# Designing a nanobody against a ribonuclease P protein

Target, the ribonuclease P protein component from Candidatus Colwellbacteria: MLSRKYRVPKTVFALPQKKTVYRNGYFIVKTAPNAKTYDRIAVVVSKNISKTAVKRNKIKRIVSKCMEKALQNKKEGKDLIIIAEKKAKDANEKIISEEIEKIIEVIN

Starting nanobody (VHH): DVQLVESGGGLVQPGGSLRLSCAASESIFSFLAMAWYRQGPGEQRELVAVIYAAGSKRYADSVKGRFTISRDNAKNMVYLLMSNLRPEDTAVYYCNRRRGDPWGQGTQVTVSS

The predicted pose of the binder on its target:
Amino acid sequence: MLSRKYRVPKTVFALPQKKTVYRNGYFIVKTAPNAKTYDRIAVVVSKNISKTAVKRNKIKRIVSKCMEKALQNKKEGKDLIIIAEKKAKDANEKIISEEIEKIIEVIN
Amino acid sequence: DVQLVESGGGLVQPGGSLRLSCAASESIFSFLAMAWYRQGPGEQRELVAVIYAAGSKRYADSVKGRFTISRDNAKNMVYLLMSNLRPEDTAVYYCNRRRGDPWGQGTQVTVSS
């Protein structure tokens, strides 16, 4: 589970100036500079993906677990918004983990 | 602690083949992307091949069409089949998860006449 330091604050999350840097049928990744020396993560799973909170939280937990291993100190940190898409609805943990590993490769 | 043991290296002639094996100590690796890396004399360690948790694969351009990565999750094994070997493939080969520590001792591959 991510510590609070590495989570995108709600006030920043609502800001509109984010750039899409990756898209596949499982996830969209948007980024913005954060003026820090480390990345921060937010995971978004809407009710359009699943009506049940249990399922939405399961997806969020898997994504956060994978991303936690990828966090690095760097000269210019970014806020990363990871948004679940339709294919994530029925994806098992192996598929989610695989797609997140691919995202990590692109954003570094 | 996680342990990784590479094996299957050796001396082989140009054009030859070798199959490297990587034994991982824990079944958790079945949910991780696993990779082979190599380090030649005086060089930095470089990524050679990746196999992801759901089975998709990616290769360095220098080895595409010659190397095949695979995994057997029931046995906690990762393999690298190397074909049509060239002298420039000479290196110590390591397996690991992506972004992982620690590293194993590696297995030496030497391609020479």
């Amino acid at each position: 589970m991510l510590s609070r330091k590495y989570r995108v604050p709600k006030t920043v999350f609502a800001l509109p100036q984010k750039k899409t840097v990756y898209r596949n049928g499982y996830f969209i990744v948007k980024t913005a500079p954060n003026a820090k020396t480390y990345d921060r993560i937010a995971v978004v799973v809407s009710k359009n993906i699943s009506k049940t909170a249990v399922k939405r939280n399961k997806i969020k937990r898997i994504v956060s677990k994978c991303m936690e291993k990828a966090l690095q100190n760097k000269k210019e940190g970014k806020d990363l918004i990871i948004i679940a898409e339709k294919k994530a609805k029925d994806a098992n943990e192996k598929i989610i983990s695989e797609e997140i590993e691919k995202i990590i490769e692109v954003i570094n | 602690d996680v342990q990784l043991v590479e094996s299957g290296g050796g001396l082989v002639q140009p054009g030859g083949s070798l199959r490297l094996s990587c034994a991982a100590s824990e079944s958790i690796f079945s949910f991780l992307a696993m990779a082979w890396y190599r380090q030649g004399p005086g060089e930095q360690r470089e990524l050679v091949a990746v196999i992801y948790a759901a089975g998709s694969k990616r290769y360095a351009d220098s080895v595409k069409g010659r190397f095949t990565i695979s995994r057997d999750n029931a046995k906690n094994m990762v393999y690298l089949l190397m074909s049509n070997l060239r002298p420039e493939d000479t290196a110590v080969y390591y397996c690991n998860r992506r972004r992982g520590d620690p590293w194993g001792q590696g297995t030496q591959v030497t391609v020479s006449s």

Residues are numbered sequentially along each chain, not by an antibody scheme. The site covers two helical stretches of the target, Lys65 to Ala70 and Glu93 to Glu105, plus Asn108 in a loop. It is rich in lysine and glutamate, and the nanobody meets it with its three binding loops, CDR1, CDR2 and CDR3. All structures and all verdicts on binding here are computed, not measured.

## Design 1

Problem: What does p.Tyr52Pro, in the starting nanobody's CDR2, do?

Solution: It is predicted to impair binding severely. Tyr52 lies against target Glu98, Glu101, Lys102 and Glu105, and hydrogen-bonds to the last. Proline gives no reliable pose, probably because it cannot replace these contacts and constrains the backbone. The start remains the best design so far.

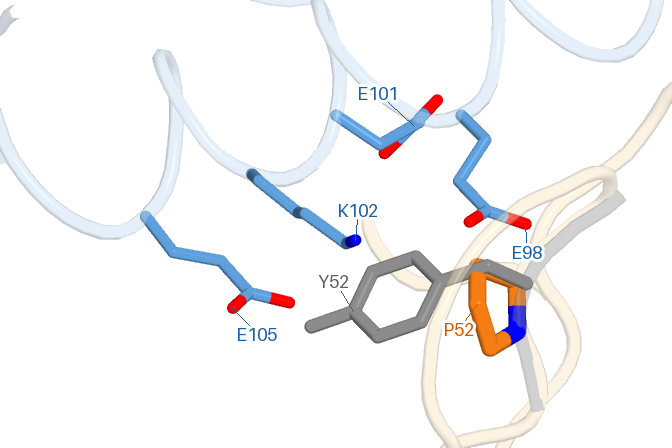
The p.Tyr52Pro swap, old side chain in gray and new in orange, with target Glu98, Glu101, Lys102 and Glu105 in blue. These views use one predicted model apiece and draw its polar contacts as dashes; the discussion ignores those that don't recur across predictions.

## Design 2

Problem: How does p.Tyr52Phe compare with the start?

Solution: It ranks far worse, and Tyr52 stays. Phenylalanine keeps the ring and lacks only the hydroxyl, yet the complex cannot be modelled with confidence. This suggests that the hydrogen bond to target Glu105 matters greatly.

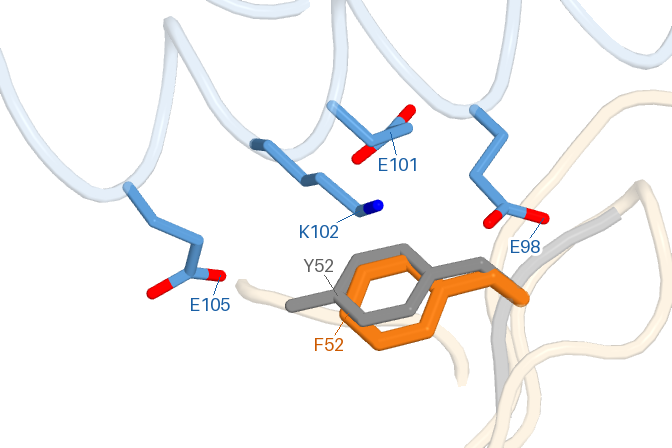
The p.Tyr52Phe swap beside target Glu98, Glu101, Lys102 and Glu105.

## Design 3

Problem: What follows from p.Arg99Glu in CDR3?

Solution: Predicted binding suffers badly, so the swap is dropped. Arg99 rests on target Ala70 and Ile104, while glutamate yields no dependable pose. A shorter, charged side chain likely covers this nonpolar patch poorly.

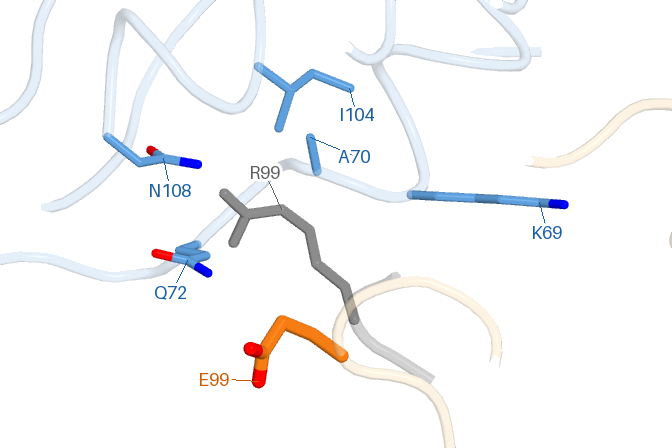
The p.Arg99Glu swap near target Lys69, Ala70, Ile104 and Asn108.

## Design 4

Problem: How does p.Ala54Tyr in CDR2 fare?

Solution: Far worse than the start, which is kept. Ala54 sits against target Ile95 and Glu98, its backbone hydrogen-bonded to Glu98. The variant's placement is uncertain, but a ring may not fit where the backbone comes so close.

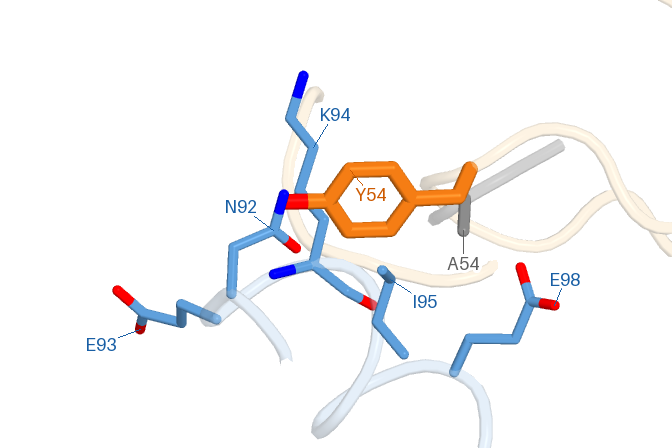
The p.Ala54Tyr swap near target Lys94, Ile95 and Glu98.

## Design 5

Problem: What is the effect of p.Tyr52Arg in CDR2?

Solution: This design ranks far worse and is set aside. Arginine could in principle pair with the target glutamates around Tyr52, but no convincing pose emerges. Opposite charge seems no substitute for a flat ring holding a hydroxyl in place.

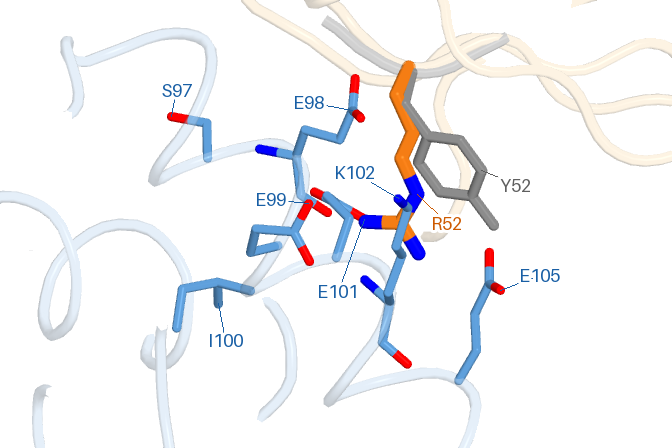
The p.Tyr52Arg swap among target Glu98, Glu101, Lys102 and Glu105.

## Design 6

Problem: What does p.Leu32Ile do in CDR1?

Solution: The ranking is about the same, and Leu32 is retained. Either side chain only grazes target Lys69. Binder Ala53 loses its contact with target Lys94, while binder Arg97 is no longer close to the like charge of target Lys69. The two changes may offset each other.

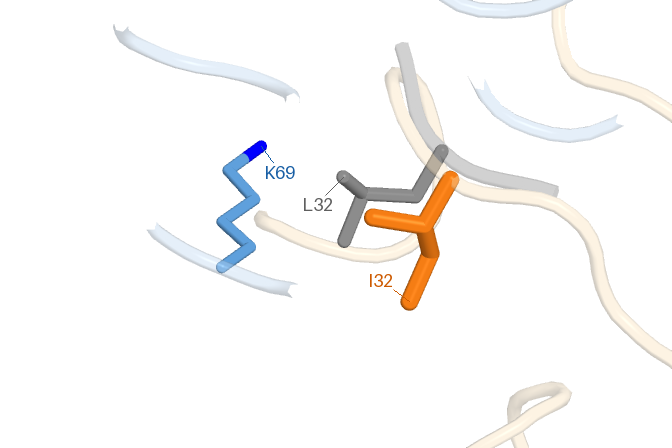
The p.Leu32Ile swap beside target Lys69.

## Design 7

Problem: How does p.Arg98Trp in CDR3 compare with the start?

Solution: It is predicted to impair binding, so Arg98 stays. The arginine forms a salt bridge with target Glu105, which neutral tryptophan cannot make. That loss plausibly explains why the variant lacks a trustworthy pose.

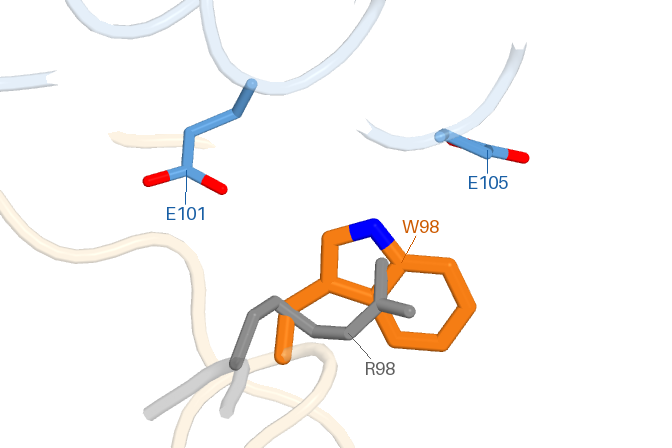
The p.Arg98Trp swap near target Glu101 and Glu105.

## Design 8

Problem: What comes of p.Ala53Leu in CDR2?

Solution: The design ranks far worse and is discarded. Ala53 touches target Lys94, and with leucine the nanobody finds no clear placement. The larger side chain may push CDR2 away from the helix.

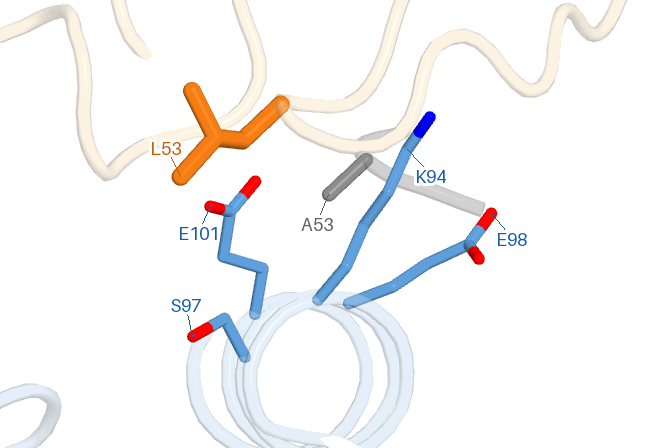
The p.Ala53Leu swap near target Lys94, Ser97, Glu98 and Glu101.

## Design 9

Problem: How does the nanobody respond to p.Tyr52Asp in CDR2?

Solution: Predicted binding falls steeply, leaving the start in place. No reliable pose results. Aspartate lacks tyrosine's ring and reach, and its negative charge probably clashes with target Glu98, Glu101 and Glu105.

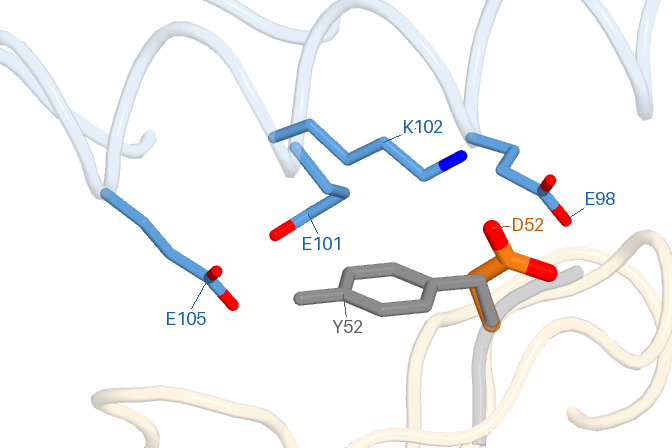
The p.Tyr52Asp swap among target Glu98, Glu101, Lys102 and Glu105.

## Design 10

Problem: What does p.Arg99Trp do in CDR3?

Solution: It is predicted to improve binding and becomes the best design so far. Tryptophan keeps arginine's contacts with target Ala70 and Ile104 and adds Lys69, Glu105 and Asn108. Binder Ala54 also gains contact with target Lys94. An uncharged ring likely suits the nonpolar patch and the hydrocarbon parts of the side chains around it.

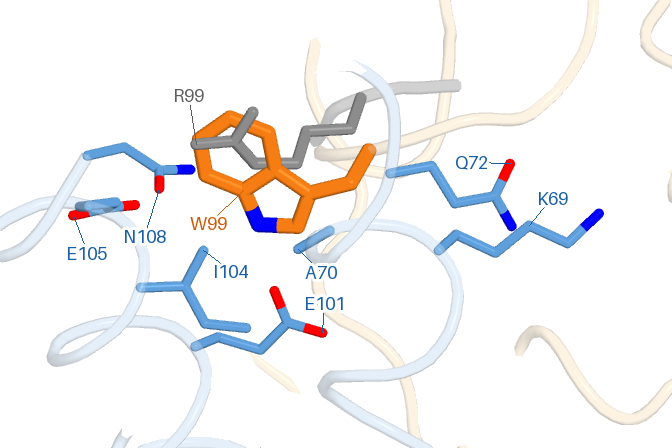
The p.Arg99Trp swap with target Lys69, Ala70, Ile104, Glu105 and Asn108.

## Design 11

Problem: With Trp99 carried forward, what does p.Ser56Tyr in CDR2 do?

Solution: It ranks far worse, and Ser56 stays. Serine hydrogen-bonds to target Glu98, whereas tyrosine leaves the pose unresolved. Its hydroxyl sits much farther from the backbone, probably too far to make the same bond.

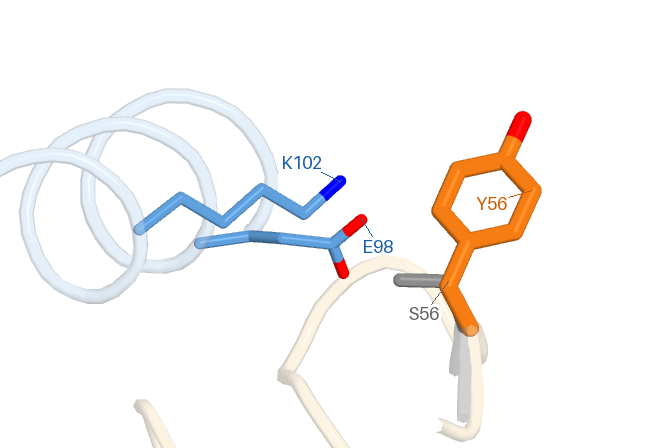
The p.Ser56Tyr swap beside target Glu98 and Lys102.

## Design 12

Problem: How does p.Ala54Tyr fare alongside Trp99?

Solution: It is predicted to impair binding heavily and is not kept. Ala54 now nestles against target Lys94, Ile95 and Glu98, still with its backbone bond to Glu98. Tyrosine gives no credible pose, again consistent with crowding.

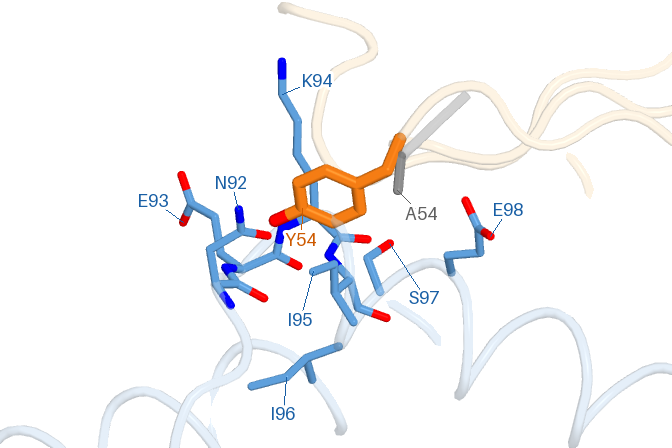
The p.Ala54Tyr swap near target Lys94, Ile95, Ser97 and Glu98.

## Design 13

Problem: What happens when p.Phe31Val, in CDR1, joins Trp99?

Solution: The design ranks worse, so Phe31 remains. In the best design so far, its backbone hydrogen-bonds to target Ser97. Valine loses that bond and touches target Glu93 instead, while binder Trp99 loses contact with target Lys69. Since valine has the same backbone groups, the side chain presumably affects how the loop sits.

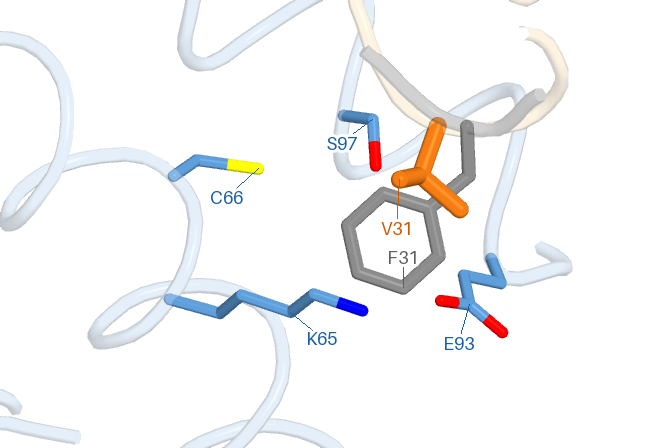
The p.Phe31Val swap near target Lys65, Cys66, Glu93 and Ser97.

## Design 14

Problem: What is the effect of p.Trp99Phe in CDR3?

Solution: It ranks far better, making it the best design so far. Phenylalanine keeps the contacts with target Lys69, Ala70, Ile104 and Asn108 but gives up Glu105. Binder Ser56 gains a backbone hydrogen bond to target Glu98 and a hydrogen bond to target Lys102, though binder Arg97 comes near the like charge of target Lys65. The smaller ring may let the whole nanobody seat better while still covering the patch.

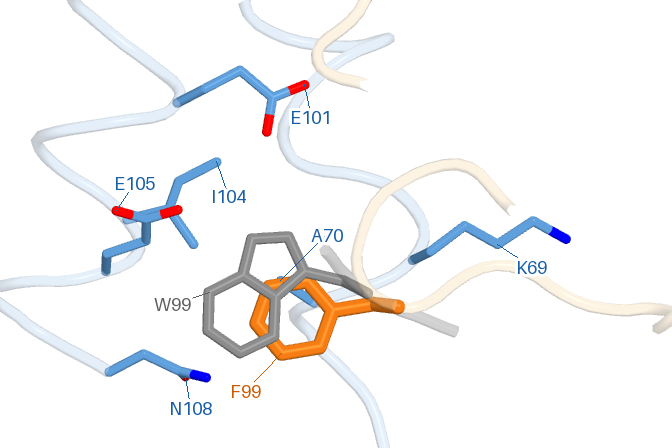
The p.Trp99Phe swap with target Lys69, Ala70, Ile104, Glu105 and Asn108.

## Design 15

Problem: With Phe99 carried forward, what does p.Ala54Tyr do?

Solution: It ranks far worse, and alanine stays. Ala54 has the same contacts with target Lys94, Ile95 and Glu98, and tyrosine again leaves the placement in doubt. The apparent lack of room holds whether binder position 99 is arginine, tryptophan or phenylalanine.

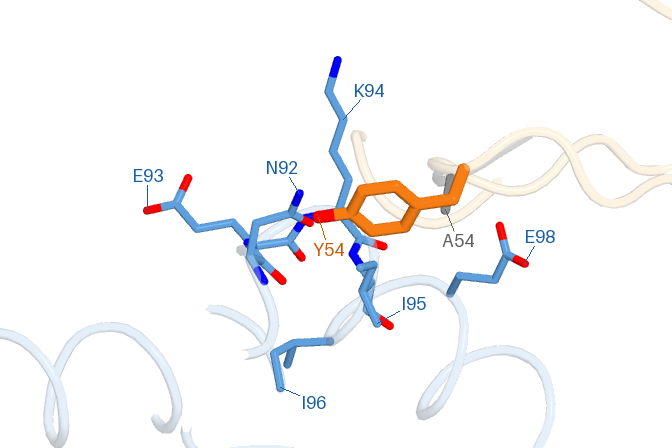
The p.Ala54Tyr swap near target Glu93, Lys94, Ile95 and Glu98.

## Design 16

Problem: How does p.Phe99Lys in CDR3 compare?

Solution: Predicted binding is greatly impaired, so Phe99 is kept. Lysine, which gives no dependable pose, takes the ring away from target Ala70 and Ile104 and brings positive charge toward target Lys69. Like the glutamate and arginine results, this points to a preference for an uncharged aromatic side chain.

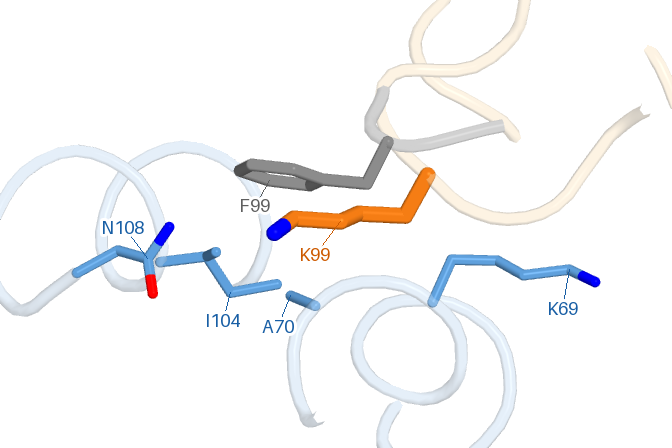
The p.Phe99Lys swap near target Lys69, Ala70, Ile104 and Asn108.

## Design 17

Problem: What does p.Ala53Glu in CDR2 do to the Phe99 design?

Solution: It ranks far worse and is dropped. Glutamate might pair with target Lys94, which Ala53 touches, but no convincing complex is predicted. Given the leucine result, size is the likely common cause, and repulsion from target Glu98 may add to it.

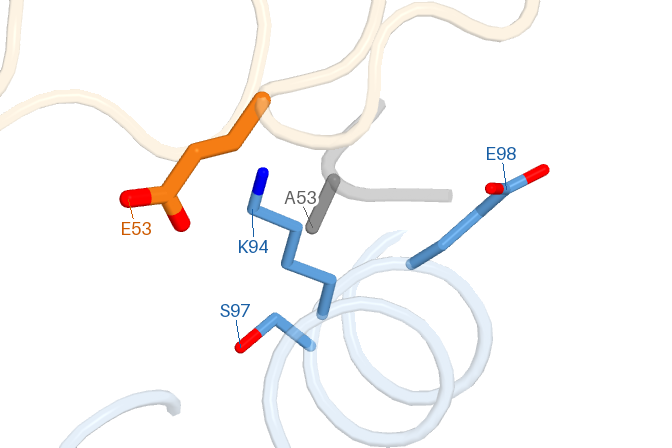
The p.Ala53Glu swap near target Lys94, Ser97 and Glu98.

## Design 18

Problem: What follows from p.Ala33Asp in CDR1 of the Phe99 design?

Solution: The swap is predicted to impair binding sharply, and Ala33 stays. Alanine lies against target Glu101, so aspartate would probably press one negative charge against another. The variant cannot be placed reliably.

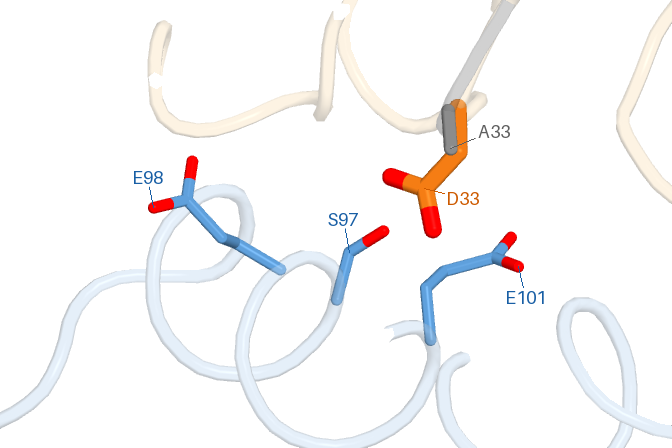
The p.Ala33Asp swap near target Ser97, Glu98 and Glu101.

## The best design overall

Design 14 is the best overall. It differs from the start only by p.Arg99Phe and ranks far better, with a moderately confident predicted interface.

Final sequence: DVQLVESGGGLVQPGGSLRLSCAASESIFSFLAMAWYRQGPGEQRELVAVIYAAGSKRYADSVKGRFTISRDNAKNMVYLLMSNLRPEDTAVYYCNRRFGDPWGQGTQVTVSS

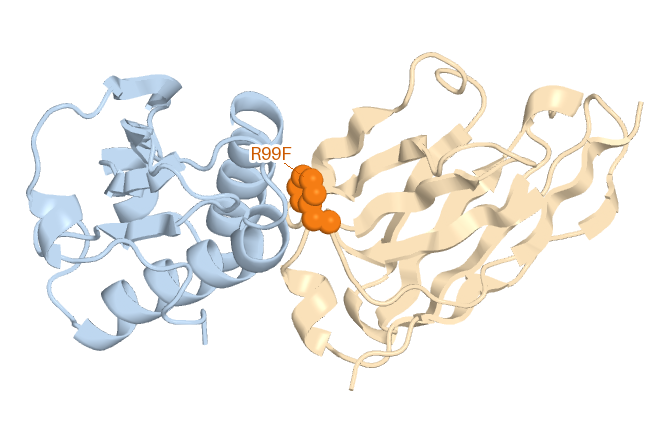
The final complex, with the target in pale blue, the nanobody in pale orange and the side chain that differs from the start as orange spheres.

## What this target wants from a binder

The predictions favor an aromatic side chain at binder position 99, over target Ala70 and Ile104, with phenylalanine ahead of tryptophan. Around target Glu105, they favor binder Tyr52, with both ring and hydroxyl, and the salt bridge from binder Arg98. Binder Arg58 also pairs with that glutamate, though it is never varied.

Small residues are favored at binder positions 53, 54 and 56, where CDR2 hugs the helix and hydrogen-bonds to target Glu98. In CDR1, phenylalanine is preferred to valine at 31 and alanine to aspartate at 33, while 32 accepts leucine or isoleucine.

The predictions argue against bulk at binder positions 53, 54 and 56, charge at 99, and acidic side chains facing the target's glutamates.